Side-chain swaps in an antibody Fv against a HIT domain protein

The target was a HIT domain-containing protein from Actinomycetota.

Target sequence: MVPLDRLSAAWREQYVQDATLSERLGSSSECVFCDLLTDGVSESSGIITMTTFSFLILNAFPYGSGHVLVLPRRHIQSLEELTDEEAVDFFALLRRSVVVLKKTYGPDGLNVGFNLGRAAGAGIPQHLHGHILPRWNGDTNFMTTLGETRILPESLTSTWSKISVVLNGPDFDSGAN

Starting Fv, numbered sequentially along each chain: VH: QVQLVQSGAEVKKPGSSVKVSCKASGGSISSLLISWVRQAPGQGLEWMGWILPIIGSANYAQKFQGRVIITADESSNTAYMELNSLKSEDTAVYYCAKQRIEDAESGTLFIPLGLDIWGQGTMVTVSS VL: DIVLTQTPLSLPVSLGDQASISCRSSQSLSKSSRYIYRHWYLQKPGQSPKLLIYKASNRYSGVPDRFSGSGSGTDFTLKISRVEAEDLGVYFCSQDGIFLPPTFGAGTKLELK

Structure prediction before any mutation:
């Protein structure tokens, strides 16, 4: 099992060395997720789809095939900051994303979860995001080339395209509900 | 002060595979984002993929997807690039290089700042 | 497919000359160029590439101040105010982004007349 908390804390500290935290927190316009959102759905933004209050985007450091993130469009740090309307919309996209990943990759299971707060590996400024990670039996014991599944490394372009094709396919919404 | 040292030159036949090593010193390979870049004789540079070993994440250029496997071994402090089904067109110098990044959001996004530390290169010649 | 076009491909100079190398991206990849990053490398004969300029205009550690980078939009320039013998070699521009793989220009050979 690859713990989600290993994604952030140790290696991030090696790269945060030329600016103070206050300089990096100067404005919400320094949030990369917010900036990417202004580009809308595209390969270059990594955004796969958007709803009224949420969006689905690639993870730049995927643990495996189909690792994606679901975020509210509004820059907030924690789950309890979602309004009721935002929470309903957010979970609907999360649920739809699970369905599309199952259809796209045929995984044996999925991990869905959040890292909330500094102890869980969240940084400042944090734009709230939920992880969705497809899983295959036996992938827990290895992080590199496995004889099983042959989780062939794929480009982020390929990931974006595969998910987009399934999500936008003529039969997806009729079968997904 | 990280240094990257690669394995020696190799001569291979078409259809075979090559595995090039990239050993780090002065730092742990686990926390380095390592890219592989090749350069055919008299040609420019071509990015092949990267690995971030601490989380086991790898990403590949579309051209090499399915033929290249990038791995790392933390115990030997070494990254590897394996290229399968070799063709004469794969004759090149293969480099490993450290990708500079700035963490934009808790290890989920990063800002690329260029490739700052390069290995010495490994010549791979594919001929019958 | 994004192509980086460098001009000139060969730049003969005398020592002490100014030199200017241009790089142009074939298209914009993003409505906001803040996610597109450009870098410059020098490869001397028989050596690995070395980073000179990152994010268009920032000199990497140890790079002499005779090197400067500039540019906006699709066009970027590397300038050398006074060419020295150690500056001879092939210069590459590159472009990458958060979700965009690195691409490189074809190179510009800086050589003595």
């Amino acid at each position: 099992m690859v713990p989600l908390d290993r994604l952030s804390a140790a290696w991030r500290e090696q790269y945060v060395q030329d600016a103070t935290l206050s300089e990096r927190l100067g404005s919400s316009s320094e949030c990369v997720f917010c900036d990417l959102l202004t580009d809308g759905v595209s390969e270059s933004s990594g955004i796969i789809t958007m709803t009224t209050f949420s969006f689905l985007i690639l993870n730049a450091f995927p643990y495996g095939s189909g690792h994606v993130l679901v975020l509210p469009r509004r820059h907030i740090q924690s789950l309890e900051e979602l309004t009721d309307e935002e929470a309903v919309d957010f979970f609907a996209l999360l649920r739809r994303s699970v369905v599309v990943l199952k259809k796209t990759y045929g995984p044996d299971g999925l991990n869905v979860g959040f890292n909330l707060g500094r102890a869980a590996g969240a940084g400042i400024p944090q734009h709230l995001h939920g992880h969705i990670l497809p899983r295959w039996n036996g992938d827990t014991n290895f992080m590199t080339t496995l004889g099983e599944t042959r989780i062939l490394p794929e480009s982020l372009t390929s990931t974006w395209s595969k998910i987009s094709v399934v999500l936008n396919g003529p039969d997806f919404d009729s079968g997904a509900n | 002060q990280v240094q990257l040292v690669q394995s020696g030159a190799e001569v291979k036949k078409p259809g075979s595979s090559v595995k090039v090593s990239c050993k780090a010193s002065g730092g742990s390979i686990s926390s380095l984002l390592i890219s592989w870049v090749r350069q055919a004789p008299g040609q420019g540079l071509e990015w092949m993929g990267w690995i971030l070993p601490i989380i086991g994440s790898a990403n590949y250029a579309q051209k090499f997807q399915g033929r290249v496997i990038i791995t790392a071994d933390e115990s030997s402090n070494t990254a590897y690039m394996e290229l399968n089904s070799l063709k004469s067109e794969d004759t090149a110098v293969y480099y490993c290089a450290k990708q500079r990044i700035e963490d934009a959001e808790s290890g989920t996004l990063f800002i690329p700042l260029g490739l700052d530390i390069w290995g010495q290169g490994t010549m791979v010649t594919v001929s019958s | 497919d994004i192509v980086l076009t460098q001009t000139p491909l060969s730049l003969p100079v005398s020592l002490g000359d100014q030199a200017s190398i241009s790089c142009r991206s074939s298209q914009s990849l993003s409505k906001s160029s803040r996610y597109i990053y450009r870098h410059w490398y020098l490869q001397k004969p028989g050596q690995s590439p070395k980073l000179l300029i990152y994010k268009a205009s920032n000199r990497y550690s140890g790079v002499p101040d005779r090197f400067s980078g500039s540019g906006s939009g699709t066009d970027f320039t590397l300038k050398i105010s006074r060419v020295e013998a150690e500056d001879l070699g092939v210069y590459f521009c590159s472009q990458d982004g958060i979700f965009l793989p690195p691409t490189f220009g074809a190179g510009t050979k800086l050589e003595l007349k």

All structures and outcomes here were predicted by a model, and none was measured experimentally.

1. VH Q99M and VL F99S were made in the starting design, the initial reference. VH Q99 had grazed target Y15, while VL F99 in CDR-L3 lay against target L36, S45, G46, I57, L58 and A60. Predicted affinity fell sharply. No reliable pose emerged, plausibly because serine could not fill the ring's largely nonpolar site.

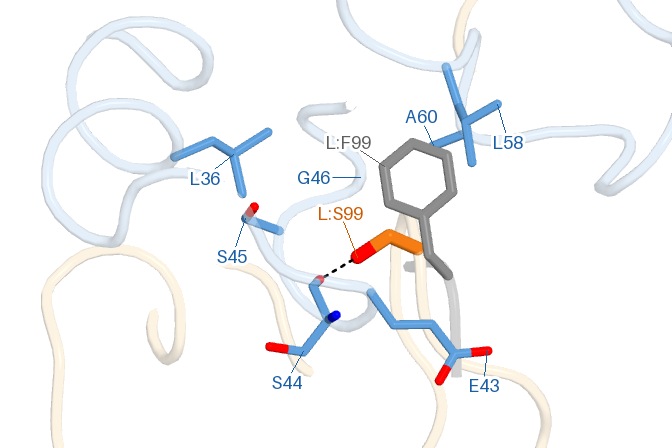
VL F99S near target L36, L58 and A60, with the old side chain gray, the new one orange and target residues blue. Here and below, any dashes link polar atoms that lie close in one sampled model; the text follows the consensus of the predictions, so the two can differ.

2. VH S31I changed a CDR-H1 residue that brushed target Q14 and Y15, and VL F99V changed the same CDR-L3 ring. This was a far poorer predicted binder, again without a dependable pose. Valine kept the hydrophobicity, so size may have mattered too, though neither F99 swap was tested alone.

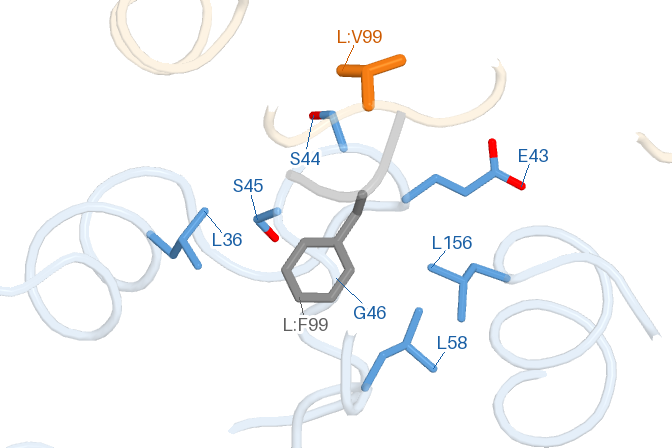
VL F99V, overlaid on the earlier pose, near target L36, G46 and L58.

3. This variant combined VH L52V, S57N and L109Y with VL Y35Q. VH L52 had touched target W11 and F61, VH S57 target F61 and the P62 backbone, VH L109 target V32 and F33, and VL Y35 target D35 and L36. Predicted affinity dropped steeply. The model could not place the Fv confidently, leaving the cause unresolved.

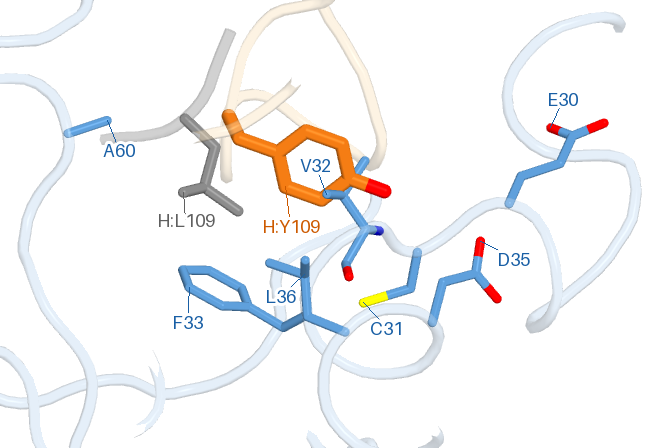
VH L109Y, overlaid on the earlier pose, near target V32, F33 and L36.

4. VH S31N and A58T altered the edge of the interface, where S31 skimmed target Q14 and Y15 and A58 made no lasting contact. Predicted affinity rose, and this became the reference. VH N31 only grazed target W11, and VH T58 target P62, while VH I55 lost target F61. These contacts did not explain the gain.

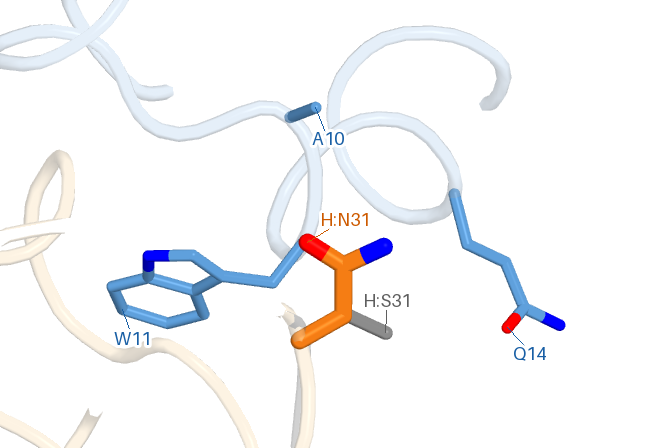
VH S31N near target A10, W11 and Q14.

5. VH A104L and F110L came with VL R34K and L100F. VH A104 had touched target V32, and VH F110 target A60 and F61. VL R34 formed a salt bridge with target D35, and VL L100 rested on target S44. The result was a much poorer predicted binder. With no trustworthy pose, crowding and loss of the aromatic ring remained only guesses.

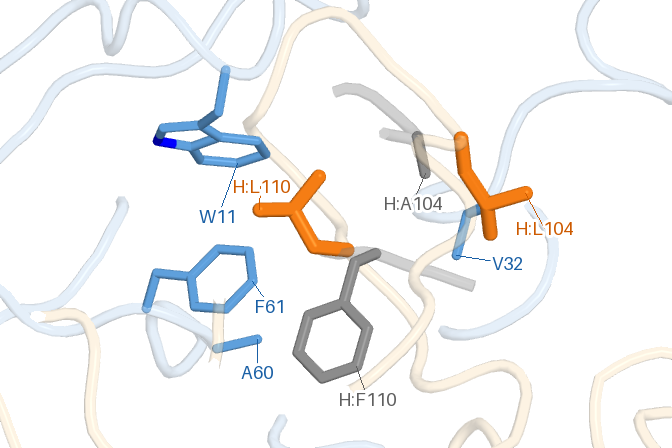
VH F110L and A104L, overlaid on the earlier pose, near target V32, A60 and F61.

6. VH S57I and S106G were joined by VL S30W and Y35P. The VH serines had hydrogen-bonded to the target backbone at P62 and G123, respectively. Both VL residues bonded to target D39, and Y35 also touched target L36 and S44. Predicted affinity fell. VH I57 met target F61 and Y63, VH G106 made only glancing contacts, and both new VL residues disengaged. Lost hydrogen bonds probably outweighed the gains elsewhere.

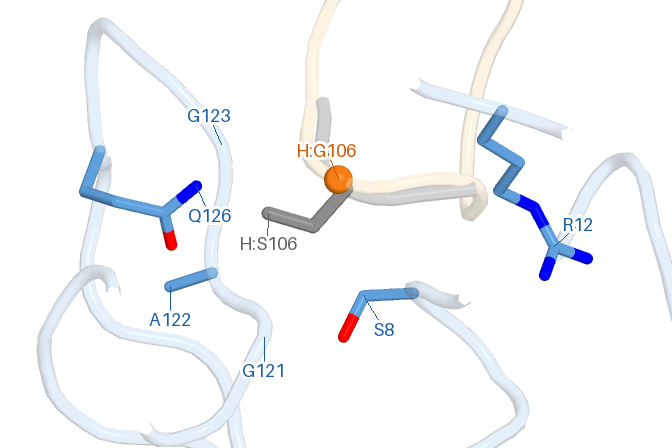
VH S106G near target R12, G123 and Q126.

7. VH I101Y replaced a residue touching target W11 and F61, and VL Y35H one touching target L36, D39 and S44. This better predicted binder became the reference. VH Y101 retained F61. VL H35 kept a hydrogen bond to D39 and added bonds to the target backbone at D35 and L36, suggesting that the compact, polar imidazole suited this acidic helix.

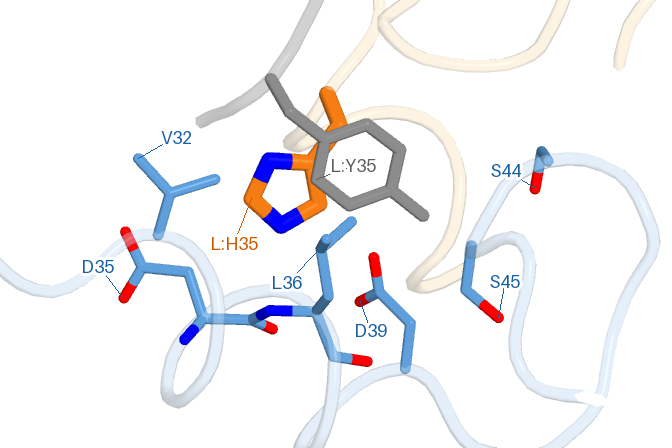
VL Y35H near target D35, L36 and D39.

8. VH T58V changed a residue grazing target P62, while VL H35Y reverted the histidine bonded to target D35, L36 and D39. Predicted affinity declined. VH V58 still grazed P62, but VL Y35 lay against L36 and D39 without those hydrogen bonds. That supported histidine here, although the valine may have contributed to the decline.

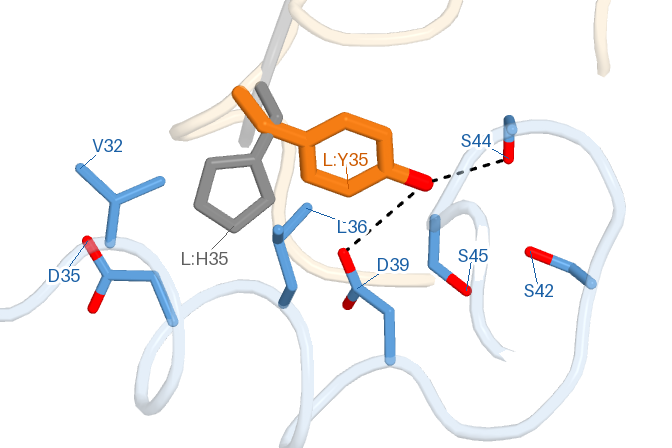
VL H35Y near target D35, L36 and D39.

9. The swaps were VH S57R and E102V. S57 had touched target F61 and bonded to the P62 backbone, and E102 had touched target L21. The variant was a poorer predicted binder. VH R57 leaned on P62 without the bond, VH V102 met target R24, and VH I55 lost target Y63. Arginine may have been too bulky for the serine's place.

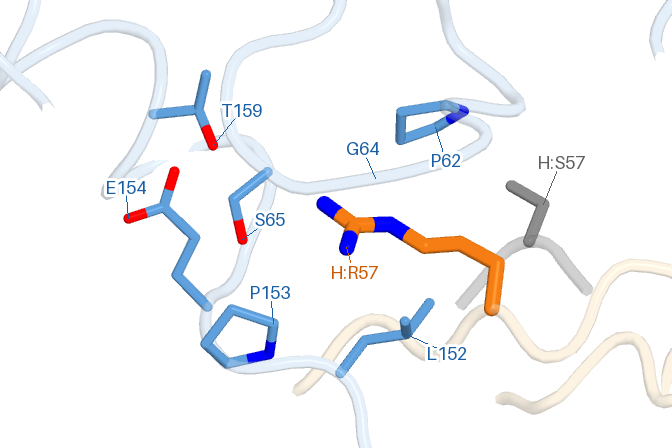
VH S57R near target P62, G64 and P153.

10. VH L33Q, Y101W, S106T and L109D were made together. L33 and Y101 had touched target F61, S106 target A122 and G123, and L109 target V32, F33 and L36. Predicted affinity plunged. The pose shifted, and although VH W101 kept F61, the other new residues barely engaged. A carboxylate was probably a poor match for the hydrophobic patch that L109 had covered.

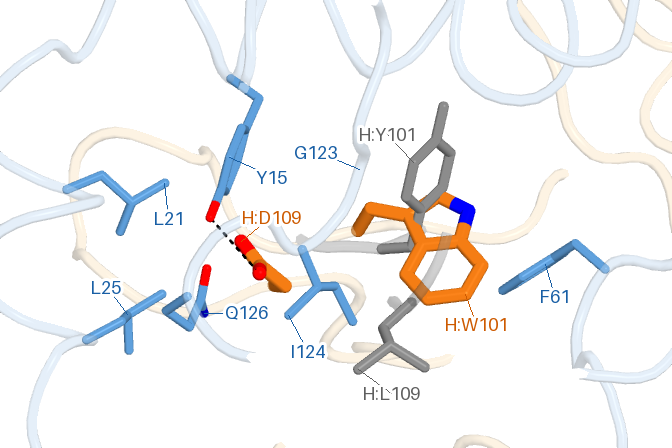
VH L109D and Y101W near target Y15, F61 and I124, with the old binder overlaid on the new pose.

11. VH G107P changed a CDR-H3 glycine that skirted target W11, N59 and F61, and VL L100Q changed the leucine on target S44. Predicted affinity fell a long way. VH P107 met W11 and VL Q100 kept S44, but VH S106 lost its bond to target G123 and VH L109 lost target L36. Proline's constrained backbone may have distorted the loop.

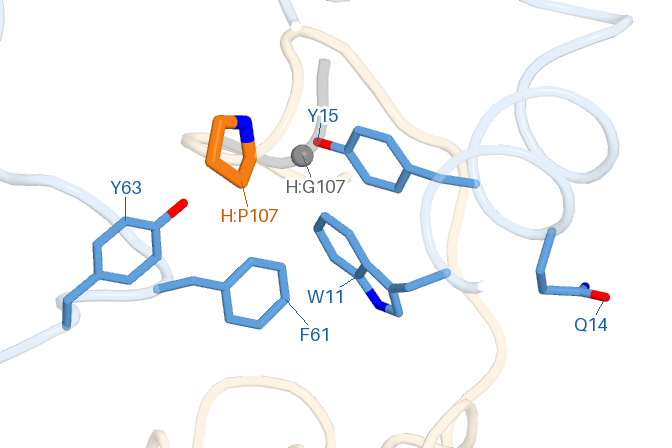
VH G107P near target W11, Y15 and F61.

12. VH E102I, E105Y, G107L and F110Y all lay in CDR-H3. E102 had touched target L21, E105 target F33, and F110 target A60 and F61, while G107 made only light contact. Predicted affinity rose, making this the reference. VH Y105 spread across target C31, V32, F33 and I124 and bonded to the V32 backbone. VH L107 reached target Y15 and F61, I102 met target R24, and Y110 kept the old contacts. Fuller coverage of nonpolar surface likely helped, though no swap was isolated.

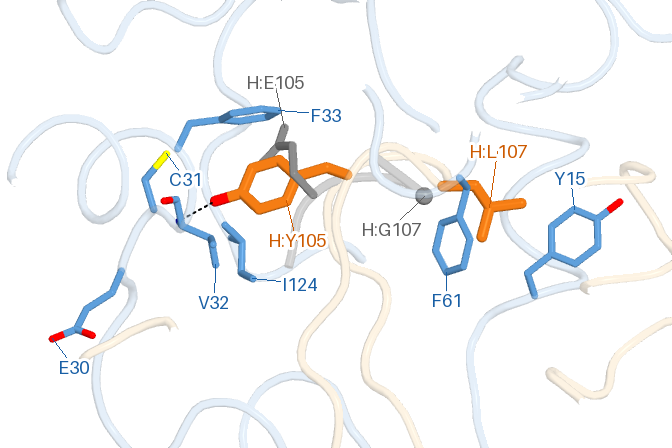
VH E105Y and G107L near target Y15, V32, F33 and F61.

13. VL S30G replaced a serine hydrogen-bonded to target D39, and VL D96S a residue with no stable contact. Predicted affinity was essentially unchanged, so the reference stayed. Neither new residue engaged the target. The serine's bond seemed dispensable, perhaps because neighboring CDR-L1 residues also held D39.

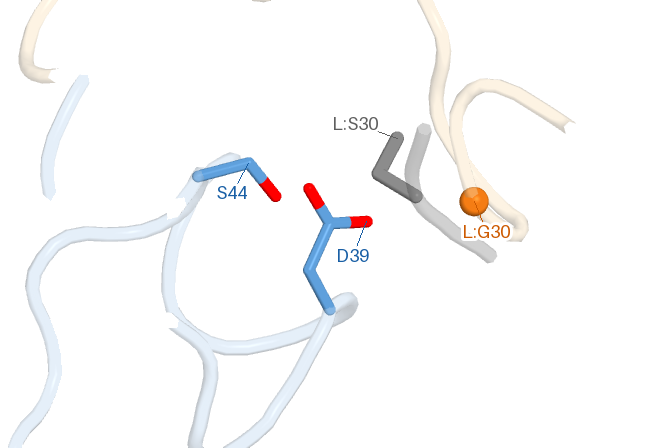
VL S30G near target D39 and S44.

14. VL S30G, at the same D39 contact, was paired with VL A56V in CDR-L2, which had no steady partner. Predicted affinity again held level, and neither swap was kept. Both new residues stayed clear of the target, reinforcing the impression that S30 contributed little.

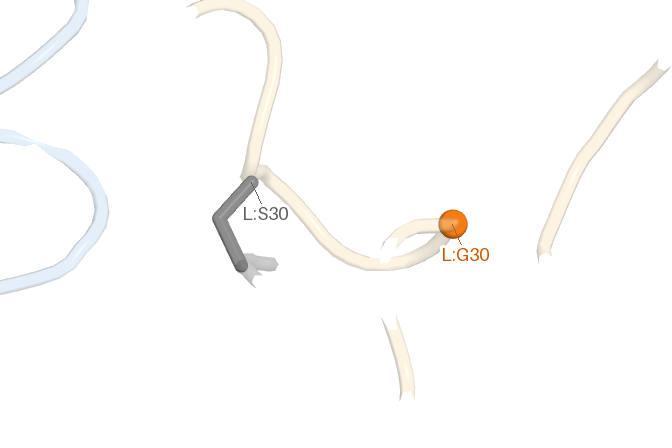
VL S30G, with the old binder overlaid on the new pose and no target residue close enough to draw.

15. VH L33M changed a contact with target F61, and VH Y105L replaced the ring on target C31, V32, F33 and I124. This was a comparable predicted binder, and the reference stood. VH M33 kept F61, while VH L105 kept F33 and reached target Q126, H127 and H129. Another hydrophobe could apparently substitute for tyrosine, even without its hydrogen bond.

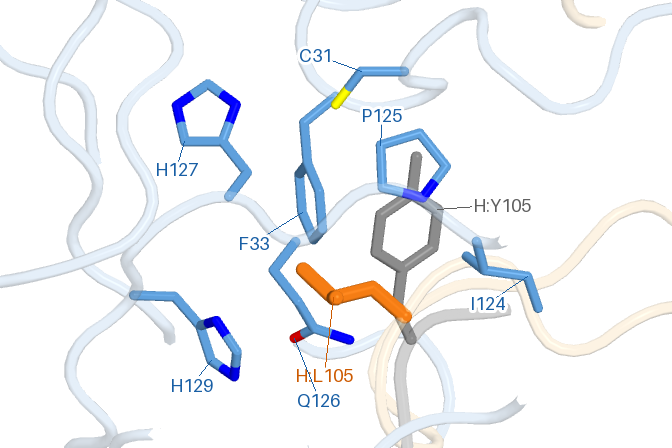
VH Y105L near target F33, Q126, H127 and H129.

16. This variant carried VH L52I, S106R, L107Y and T108I. L52 had touched target F61, S106 target R12, and L107 target Y15 and F61. T108 lay against target N59 and L69, with a backbone bond to A60. Predicted affinity went down. In a shifted pose, VH I52 kept F61 and VH I108 the A60 bond, but VH R106 only grazed target W11 and VH Y107 moved to target L7 and A10. The larger loop-tip residues may not have fitted.

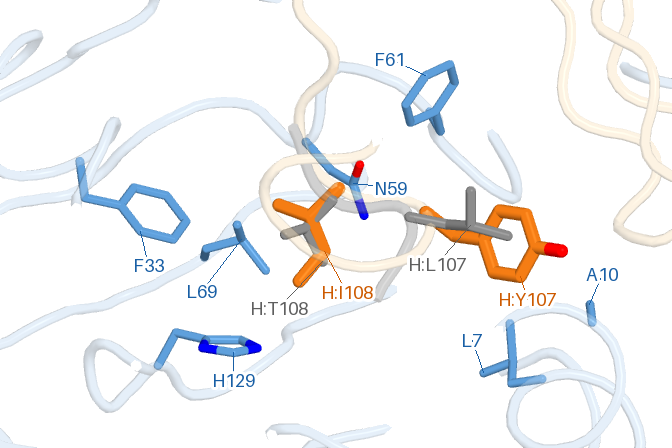
VH T108I and L107Y near target L7, A10, N59 and H129.

17. VH S57R was combined with VH Y105R. S57 had bonded to the target backbone at F61 and P62, and Y105 had covered the patch around target F33. The result was a far poorer predicted binder. VH R57 kept the P62 bond and touched target Y63, but VH R105 left the patch for target Q126. As the earlier S57R variant had fallen less, a charge at 105 probably added to the damage.

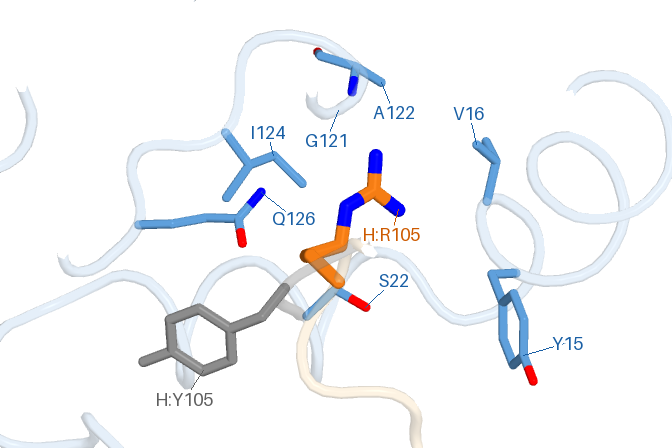
VH Y105R near target I124 and Q126.

Variant 12 was the best overall, a far better predicted binder than the start, with a moderately confident modelled interface. It carried VH S31N, A58T, I101Y, E102I, E105Y, G107L and F110Y, plus VL Y35H.

Final sequence: VH: QVQLVQSGAEVKKPGSSVKVSCKASGGSISNLLISWVRQAPGQGLEWMGWILPIIGSTNYAQKFQGRVIITADESSNTAYMELNSLKSEDTAVYYCAKQRYIDAYSLTLYIPLGLDIWGQGTMVTVSS VL: DIVLTQTPLSLPVSLGDQASISCRSSQSLSKSSRHIYRHWYLQKPGQSPKLLIYKASNRYSGVPDRFSGSGSGTDFTLKISRVEAEDLGVYFCSQDGIFLPPTFGAGTKLELK

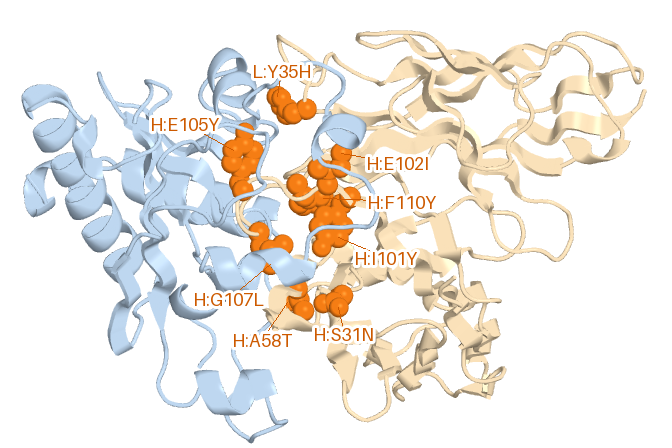
The final complex, with the target pale blue, the binder pale orange and side chains that differ from the start as orange spheres.

The predictions favored hydrophobic cover in three places. Target F61 was surrounded by VH L33, W50, L52, Y101, L107 and Y110. The patch at target V32, F33 and L36 suited leucine at VH 109, with tyrosine or leucine at VH 105. The site around target I57, L58 and A60 appeared to need the large ring of VL F99.

Polar contacts framed these patches. The predictions favored histidine at VL 35 beside target D39 and a small serine at VH 57 against the P62 backbone. The best design also retained the salt bridges from VL R34 to target E30 and D35, and the backbone bond from VH T108 to target A60. VL S30 appeared replaceable by glycine.

The predictions argued against shrinking VL F99, placing charge at VH 105 or 109, enlarging VH 57, or putting proline at VH 107. Every variant combined several swaps, so these preferences remained inferences.